# Editing an antibody Fv against a Bacillus glutaredoxin domain

The surface covered by this antibody Fv spanned several loops and the neighbouring helices and strands of a glutaredoxin domain-containing protein from the Bacillus cereus group. All structures and binding outcomes here were computed, and none was measured in an assay.

Target: MKEIILYGHDRCPYCVNAKDWLGKNSIPFLMKDITIKENADEYAQYNEQGVPLLVVKDLENQTEEKLLGFNPDSYAKKIGK

Starting design: VH: QVQLVQSGGGLVKPGGSLRLSCAASGFTISDHSMSWIRQAPGKGLEWVSDIKLERGITEYADFVKGRLTISRDNVKNSMYLHMNSLRVEDTAVYYCARLQTDDDVWGQGTLVTVSA VL: EIVMTQSPGTLSLSPGETATLSCRASQMSPFNLLAWYQQRRGQAPRLLIYGASFRATDTPDRFRGSGSGTDFILTISRLEPEDFAVYYCQYESVGGKTFGQGTKLEIK

The two are predicted to dock like this:
């Protein structure tokens, strides 16, 4: 129903915090390492500067939202927790 | 305890081949990105290759030029560096490492000497 | 290809002093994926700093990383005898990693 993508890197502290928050809340997500060329190209299309970048795709309604940085309250609101 | 134990080094002639081994204990190797880094005698550190957690994507430094290949064997919980067409300038201590997050794990290093 | 240049090549100081080590990238580092490593003689490298400014596990608080973009600094306050070693910066970019050539911190 929803597809959740986290663009980041394991040596990015806020990315690690975002991963931990998603895991603690049992939210399925796909981590995309921005140092991998294919992922860097995808990331560039969002026209953002910085990581982590959370992308929430509602596949049923064909909508997409993005959130730059990690904030637990913002994450919960965007994901519907 | 988490550790990486290396083996497989030695002396070879130019044009020769070796396989370096890196056995992981205390963690599952396929759950992490892994790296090979080398250090020629008296010189600095040089990145050689990664195998990424994400889809097992492999990456190599430009100097490798297809001569060195990283792989892992999840059954043996081990990573390898397959070395071919070796040159004298490949003489170095080779380290395997788990370079992620805020805590690294490094192997003890394995000397490869390429000499006529 | 990104080149990492460290300066000075060698730094001679006494215990108790403050060391300042510099690392410059040839290209902009928008995600600050820069690390600092310590290597004591005969040992494998040890991670000190990641993300330009975050201390790794068990790194003493006298080690401080700073900088962004192309210019990065490692500061080591109140030098201890065990701090006299070689220090490498390491940058990660799309498709790979690059180490600087190292700075040797030696006892005066």
């Amino acid at each position: 129903m929803k597809e959740i993508i986290l663009y980041g890197h394991d040596r990015c502290p806020y990315c690690v915090n975002a991963k931990d928050w998603l895991g603690k809340n049992s939210i399925p997500f796909l981590m995309k390492d921005i140092t991998i060329k294919e992922n860097a190209d995808e990331y560039a299309q969002y026209n953002e500067q910085g990581v982590p970048l959370l992308v929430v795709k509602d596949l049923e309604n064909q909508t997409e939202e993005k959130l730059l940085g990690f904030n637990p309250d913002s994450y919960a609101k965007k994901i519907g927790k | 305890q988490v550790q990486l134990v290396q083996s497989g080094g030695g002396l070879v002639k130019p044009g020769g081949s070796l396989r370096l081994s890196c056995a992981a204990s205390g963690f599952t190797i396929s759950d992490h990105s892994m790296s090979w880094i080398r250090q020629a005698p008296g010189k600095g550190l040089e990145w050689v290759s990664d195998i990424k957690l994400e889809r097992g994507i492999t990456e190599y430094a430009d100097f490798v030029k297809g001569r060195l290949t990283i792989s892992r064997d999840n059954v043996k919980n081990s990573m390898y560096l397959h070395m071919n067409s070796l040159r004298v300038e490949d003489t170095a201590v080779y380290y395997c490492a788990r370079l992620q997050t805020d805590d690294d794990v490094w192997g003890q290093g394995t000397l490869v000497t390429v000499s006529a | 290809e990104i080149v990492m240049t460290q300066s000075p090549g060698t730094l001679s100081l006494s215990p108790g002093e403050t060391a300042t080590l510099s690392c410059r990238a040839s290209q902009m580092s928008p995600f600050n994926l820069l690390a600092w490593y310590q290597q004591r003689r005969g040992q494998a490298p040890r991670l000190l700093i990641y993300g330009a400014s975050f201390r790794a596990t068990d790194t003493p608080d006298r080690f401080r990383g700073s900088g962004s973009g192309t210019d990065f600094i490692l500061t080591i306050s109140r030098l201890e005898p065990e701090d006299f070693a070689v220090y490498y910066c390491q940058y990660e970019s799309v498709g790979g990693k690059t180490f600087g050539q190292g700075t040797k911190l030696e006892i005066k």

Numbering runs sequentially along each chain. Residues marked heavy or light belong to the binder.

## 1. Light E92D

Light E92, in CDR-L3, hydrogen-bonded to target H9 and lay against H9 and T35. Against the starting design, E92D likely won on binding and became the running best.

The aspartate kept only its packing with target H9, while light Q90 gained a hydrogen bond to target R11. The shorter acid may have fitted better while preserving the charge.

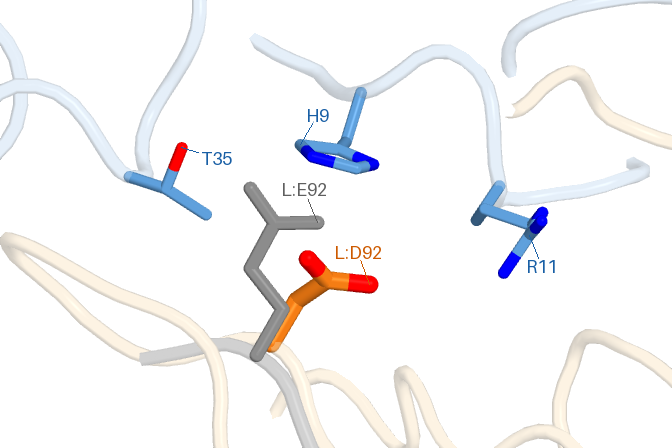
Light E92D beside target H9, R11 and T35, with the old side chain gray, the new one orange and target residues blue. Only one of the repeated predictions is pictured each time, with dashes for its possible hydrogen bonds; a bond that most other predictions lack is treated as absent in the text.

## 2. Heavy R55G and light P30I/L33F/D92E

Heavy R55 formed a salt bridge with target E38. Light P30 grazed target Q49 and G50, light L33 contacted target H9, R11 and C12, and light D92 met target H9. The prediction for this candidate was a worse binder.

Light I30 reached target I34 and Y43, and light E92 paired with target R11, but light F33 lost target C12. The salt bridges from heavy R55, K52 and D104 to target E38, D33 and R11, respectively, disappeared, probably outweighing the gains.

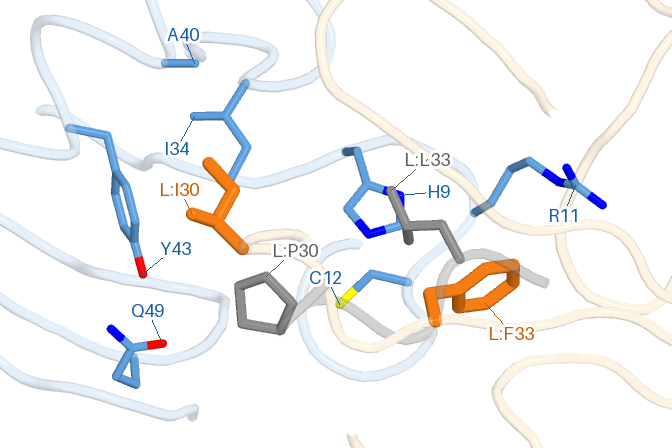
Light L33F and P30I near target H9, R11, C12, I34 and Y43.

## 3. Heavy E54R

Heavy E54, in CDR-H2, hydrogen-bonded to target N39 and the D33 backbone, and rested on I36. In the model, E54R appeared detrimental to binding.

The arginine found no lasting partner, and heavy K52 lost its bridge to target D33. A long cation probably suited neither the glutamate's hydrogen-bonding role nor a spot so near heavy K52 and R55.

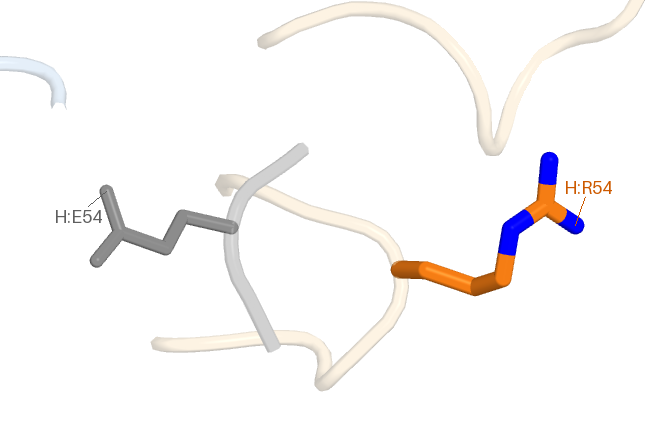
Heavy E54R, with the old binder overlaid on the new pose and no target residue near enough to draw.

## 4. Heavy L99Y and light A35V/S93D

Heavy L99 and light A35 only brushed target R11, as light S93 did target T35. Together, the edits made for a worse predicted binder.

Heavy Y99 and light V35 both pressed against target R11, which lost its bond to light Q90; light D93 stayed peripheral. The extra bulk may have crowded the arginine.

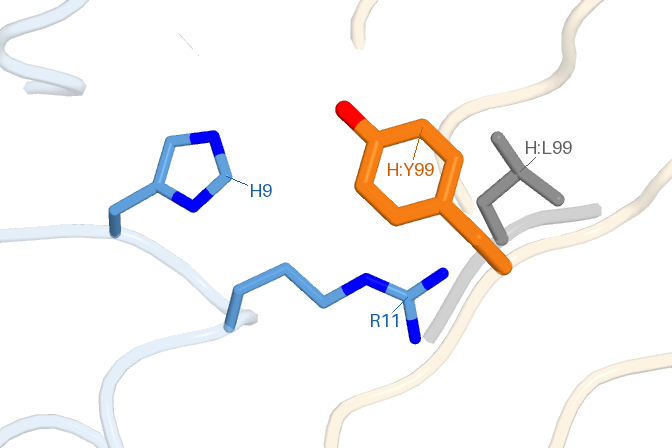
Heavy L99Y with target H9 and R11.

## 5. Heavy D104L and light L33I/G51N

Heavy D104, in CDR-H3, paired with target R11. Light L33 covered target H9, R11 and C12, and light G51 skimmed target R11 and P13. The computed consequence for complex formation was a loss.

Heavy L104 made no stable contact, light I33 kept only target H9, and light N51 met target P13. Target R11 paired with light D92 instead and left light L47 and Y50, while heavy K52 lost its bridge. Dismantling the arginine's pocket was a plausible cause.

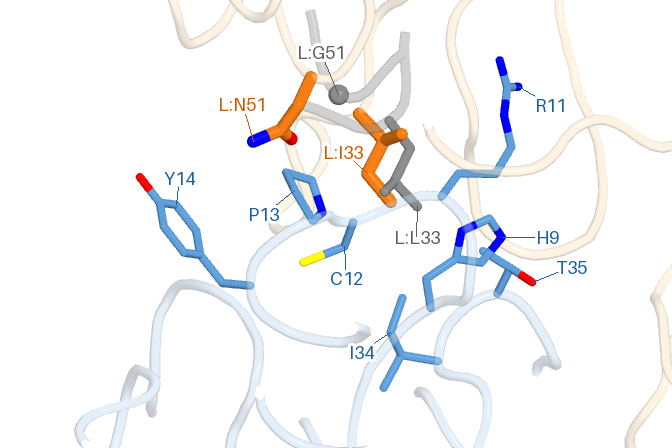
Light L33I and G51N near target H9, R11, C12 and P13.

## 6. Heavy T101G

Heavy T101, in CDR-H3, leaned on target V16. Against the running best, T101G likely tied on binding and was not kept.

The flexible glycine's backbone hydrogen-bonded to target R11 and the D10 backbone. That may have just offset losing both the V16 contact and light Q90's bond to target R11.

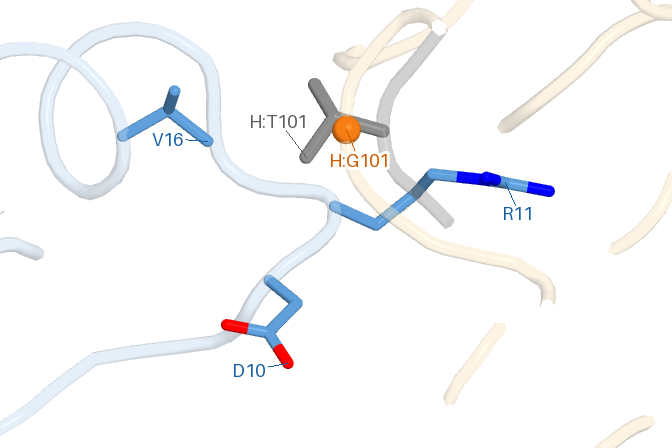
Heavy T101G with target D10, R11 and V16.

## 7. Heavy E54Y and light F31Y/G95R

Heavy E54 held target D33, I36 and N39. Light F31 nestled among target I34, Y43, G50 and V51, and light G95 bonded backbone to backbone with target T35. The predicted result: a worse binder.

Heavy Y54 still bonded to target N39 but not the D33 backbone, and heavy K52's bridge broke. Light Y31 kept the phenylalanine's partners. Light R95 lost target T35, and light V94 left target K37 and A40, suggesting that CDR-L3 needed glycine to approach closely, though no edit was isolated.

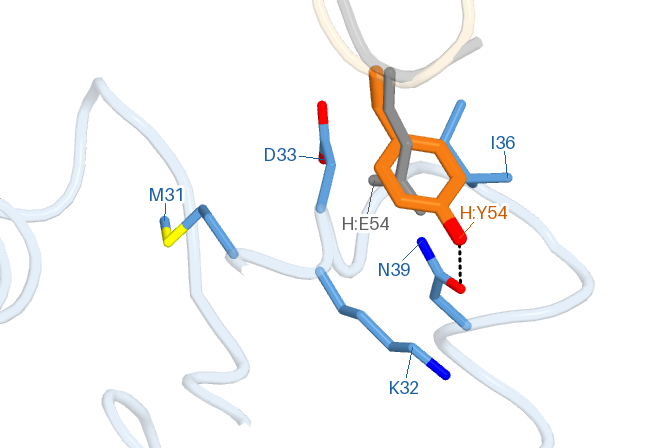
Heavy E54Y with target K32, D33, I36 and N39.

## 8. Heavy D104G and light F31D/L33I

Heavy D104 bridged to target R11, light F31 covered the patch around target I34 and Y43, and light L33 lay across target H9, R11 and C12. These edits appeared severely detrimental to predicted binding.

Light D31 merely grazed target V51, and light I33 kept only target H9. Target R11 again switched to light D92, and heavy K52's bridge went. The larger drop than in candidate 5 may have reflected putting a small acid on a largely nonpolar patch.

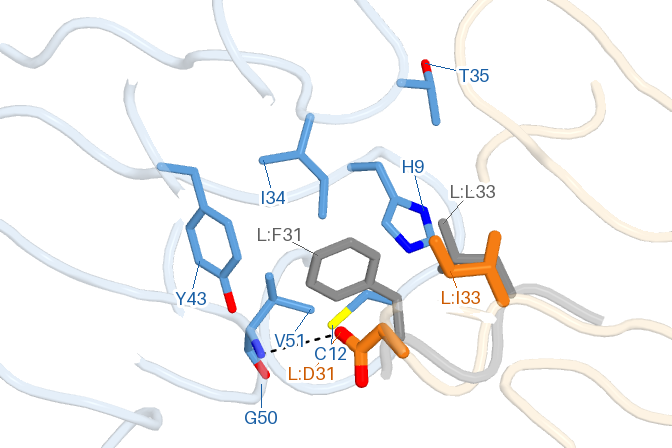
Light F31D and L33I near target H9, C12, I34, Y43 and V51.

## 9. Heavy T58K

Heavy T58, in CDR-H2, had no persistent contact with the target. T58K made for an essentially unchanged binder in the model and was set aside.

The lysine also stayed clear, presumably explaining the tie, although light Y50 lost contact with target R11.

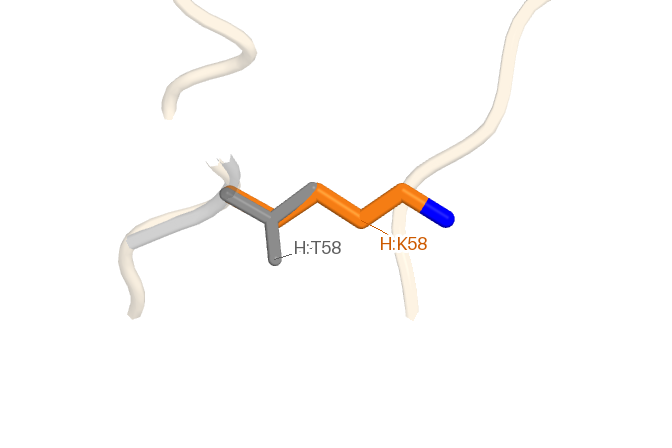
Heavy T58K, with no target residue close enough to show.

## 10. Heavy T58K/Q100Y/T101G and light P30R

Heavy T58 was off the interface, heavy Q100 brushed target R11, heavy T101 touched target V16, and light P30 skimmed target Q49 and G50. The predicted effect on complex formation was a gain, and all four edits were carried forward.

Heavy Y100 lay against target D10 and V16, while heavy G101 repeated its backbone bonds. Light R30 only grazed target Y43 and E48; light Q90 lost target R11, and light V94 lost target A40. Perhaps the ring restored the V16 packing that glycine gave up. T58K and T101G had each tied alone, but Q100Y, P30R and cooperative effects could not be separated.

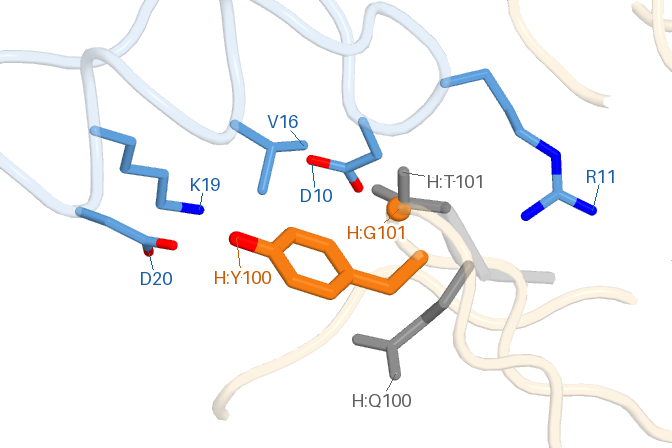
Heavy T101G and Q100Y near target D10, R11 and V16.

## 11. Heavy E54V/Y100K and light F54Y/D92N

Heavy E54 engaged target D33, I36 and N39, and heavy Y100 met target D10 and V16. Light F54 rested on target P13 and Y14, and light D92 on target H9. Against the running best, this candidate likely lost heavily on binding.

The model could not place the binder reliably, so no contacts could be read. Altering several anchors at once may have been too much.

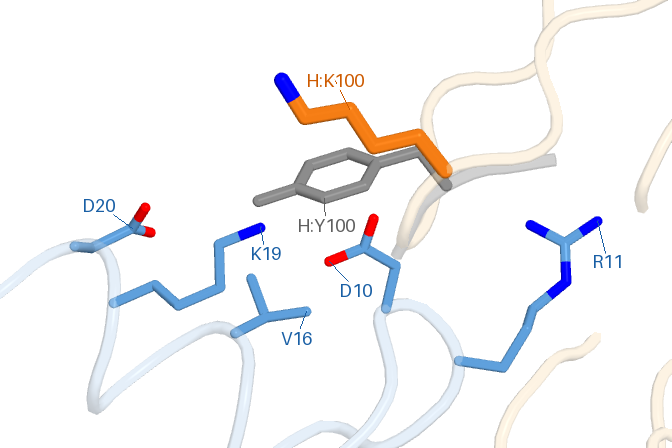
Heavy Y100K near target D10, R11, V16, K19 and D20.

## 12. Heavy D103K and light S29V/A52V

None of the original residues, in CDR-H3, L1 and L2 respectively, touched the target consistently. The prediction was a better binder, and this candidate became the running best.

The replacements also stayed off the target, and light F31 merely added target Q49. Loop shape or charge may have mattered, but the contacts did not explain the gain.

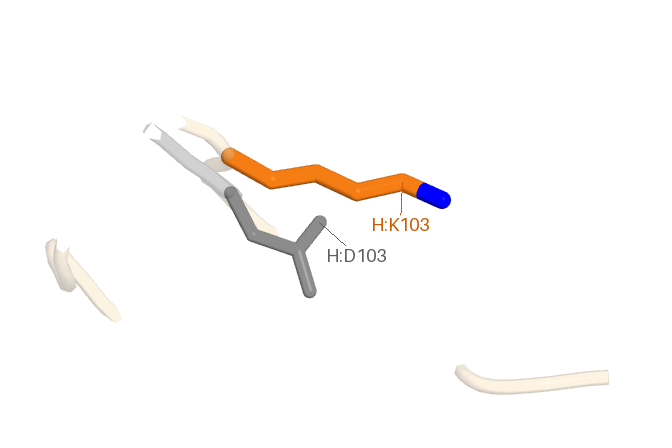
Heavy D103K, with no target residue within drawing range.

## 13. Heavy L99Q

Heavy L99 made only glancing contact with target D10 and R11. L99Q appeared inconsequential for modelled binding and was dropped.

Glutamine sat just as loosely, suggesting that this position tolerated polarity at a similar size.

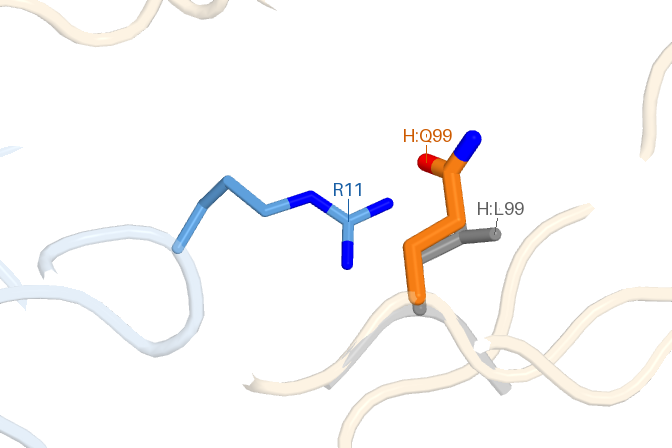
Heavy L99Q beside target R11.

## 14. Heavy L99Q and light L33T/F54I

Heavy L99 skirted target D10 and R11, light L33 covered target H9, R11 and C12, and light F54 met target P13 and Y14. The combination made for a far worse predicted binder.

Light T33 kept only target H9, and light I54 only target P13. Light F31 gained a backbone bond to target H9 but lost Q49 and G50, and light D92 left target H9. Since L99Q had tied alone, the smaller, beta-branched light-chain replacements were the likelier cause.

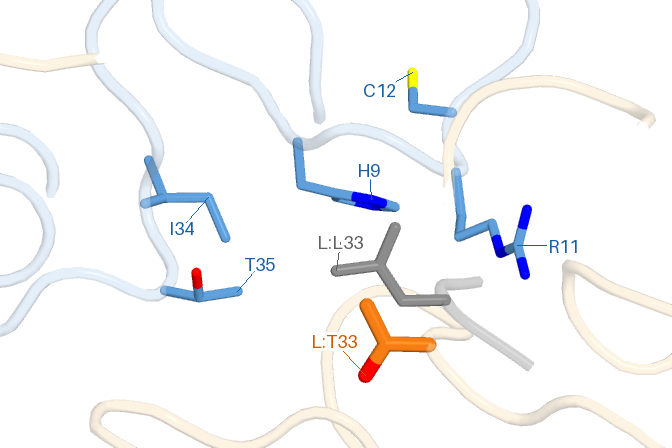
Light L33T near target H9, R11 and C12.

## 15. Heavy I57F

Heavy I57, in CDR-H2, sat against target I36. With I57F, computed complex formation showed no real difference, so the edit was not kept.

The ring made the same contact, suggesting that either hydrophobic side chain sufficed.

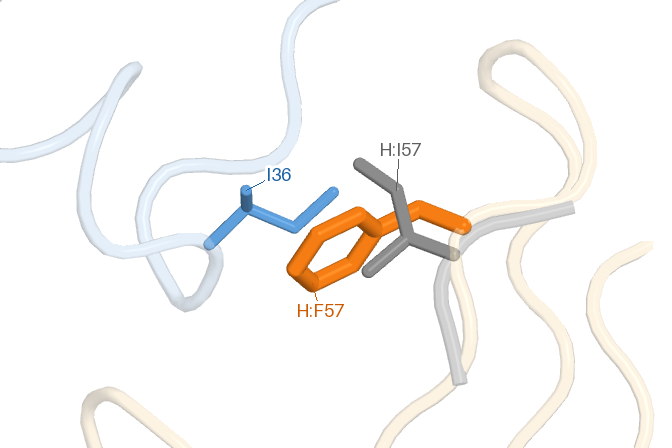
Heavy I57F beside target I36.

## What this target wants from a binder

Candidate 12 was the overall best, predicted to bind far better than the start. It carried heavy T58K/Q100Y/T101G/D103K and light S29V/P30R/A52V/E92D.

Final design: VH: QVQLVQSGGGLVKPGGSLRLSCAASGFTISDHSMSWIRQAPGKGLEWVSDIKLERGIKEYADFVKGRLTISRDNVKNSMYLHMNSLRVEDTAVYYCARLYGDKDVWGQGTLVTVSA VL: EIVMTQSPGTLSLSPGETATLSCRASQMVRFNLLAWYQQRRGQAPRLLIYGVSFRATDTPDRFRGSGSGTDFILTISRLEPEDFAVYYCQYDSVGGKTFGQGTKLEIK

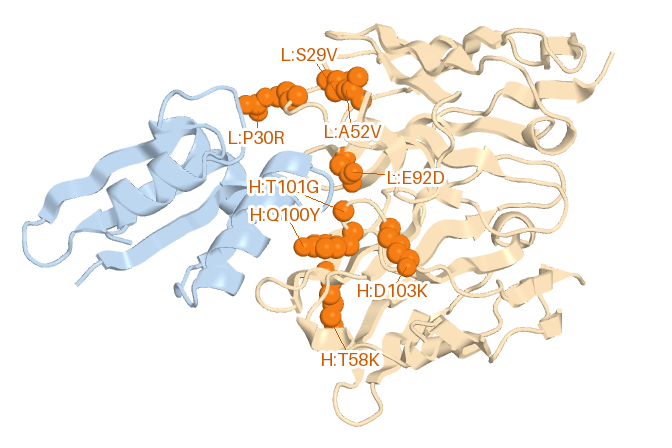
The final complex, with the target pale blue, the binder pale orange and side chains changed from the start as orange spheres.

The predictions favored enclosing target R11 with an acid at heavy 104, a hydrogen bond from light Y37, and packing from light L33, L47 and Y50. Nearby, they favored aspartate over glutamate at light 92 and, within a combined edit, heavy Y100 with G101 against target D10 and V16.

The best models also kept aromatic rings at light 31, on the target I34/Y43 patch, and light 54, on target P13 and Y14. Along target D33 to N39, they retained heavy K52, E54 and R55 for polar pairing, a hydrophobe at heavy 57, and glycine at light 95.

Arginine at heavy 54 was disfavored on its own. On evidence from combined edits only, the predictions also argued against removing the heavy 104 acid, crowding target R11, replacing light L33, putting an acid at light 31, or adding bulk at light 95.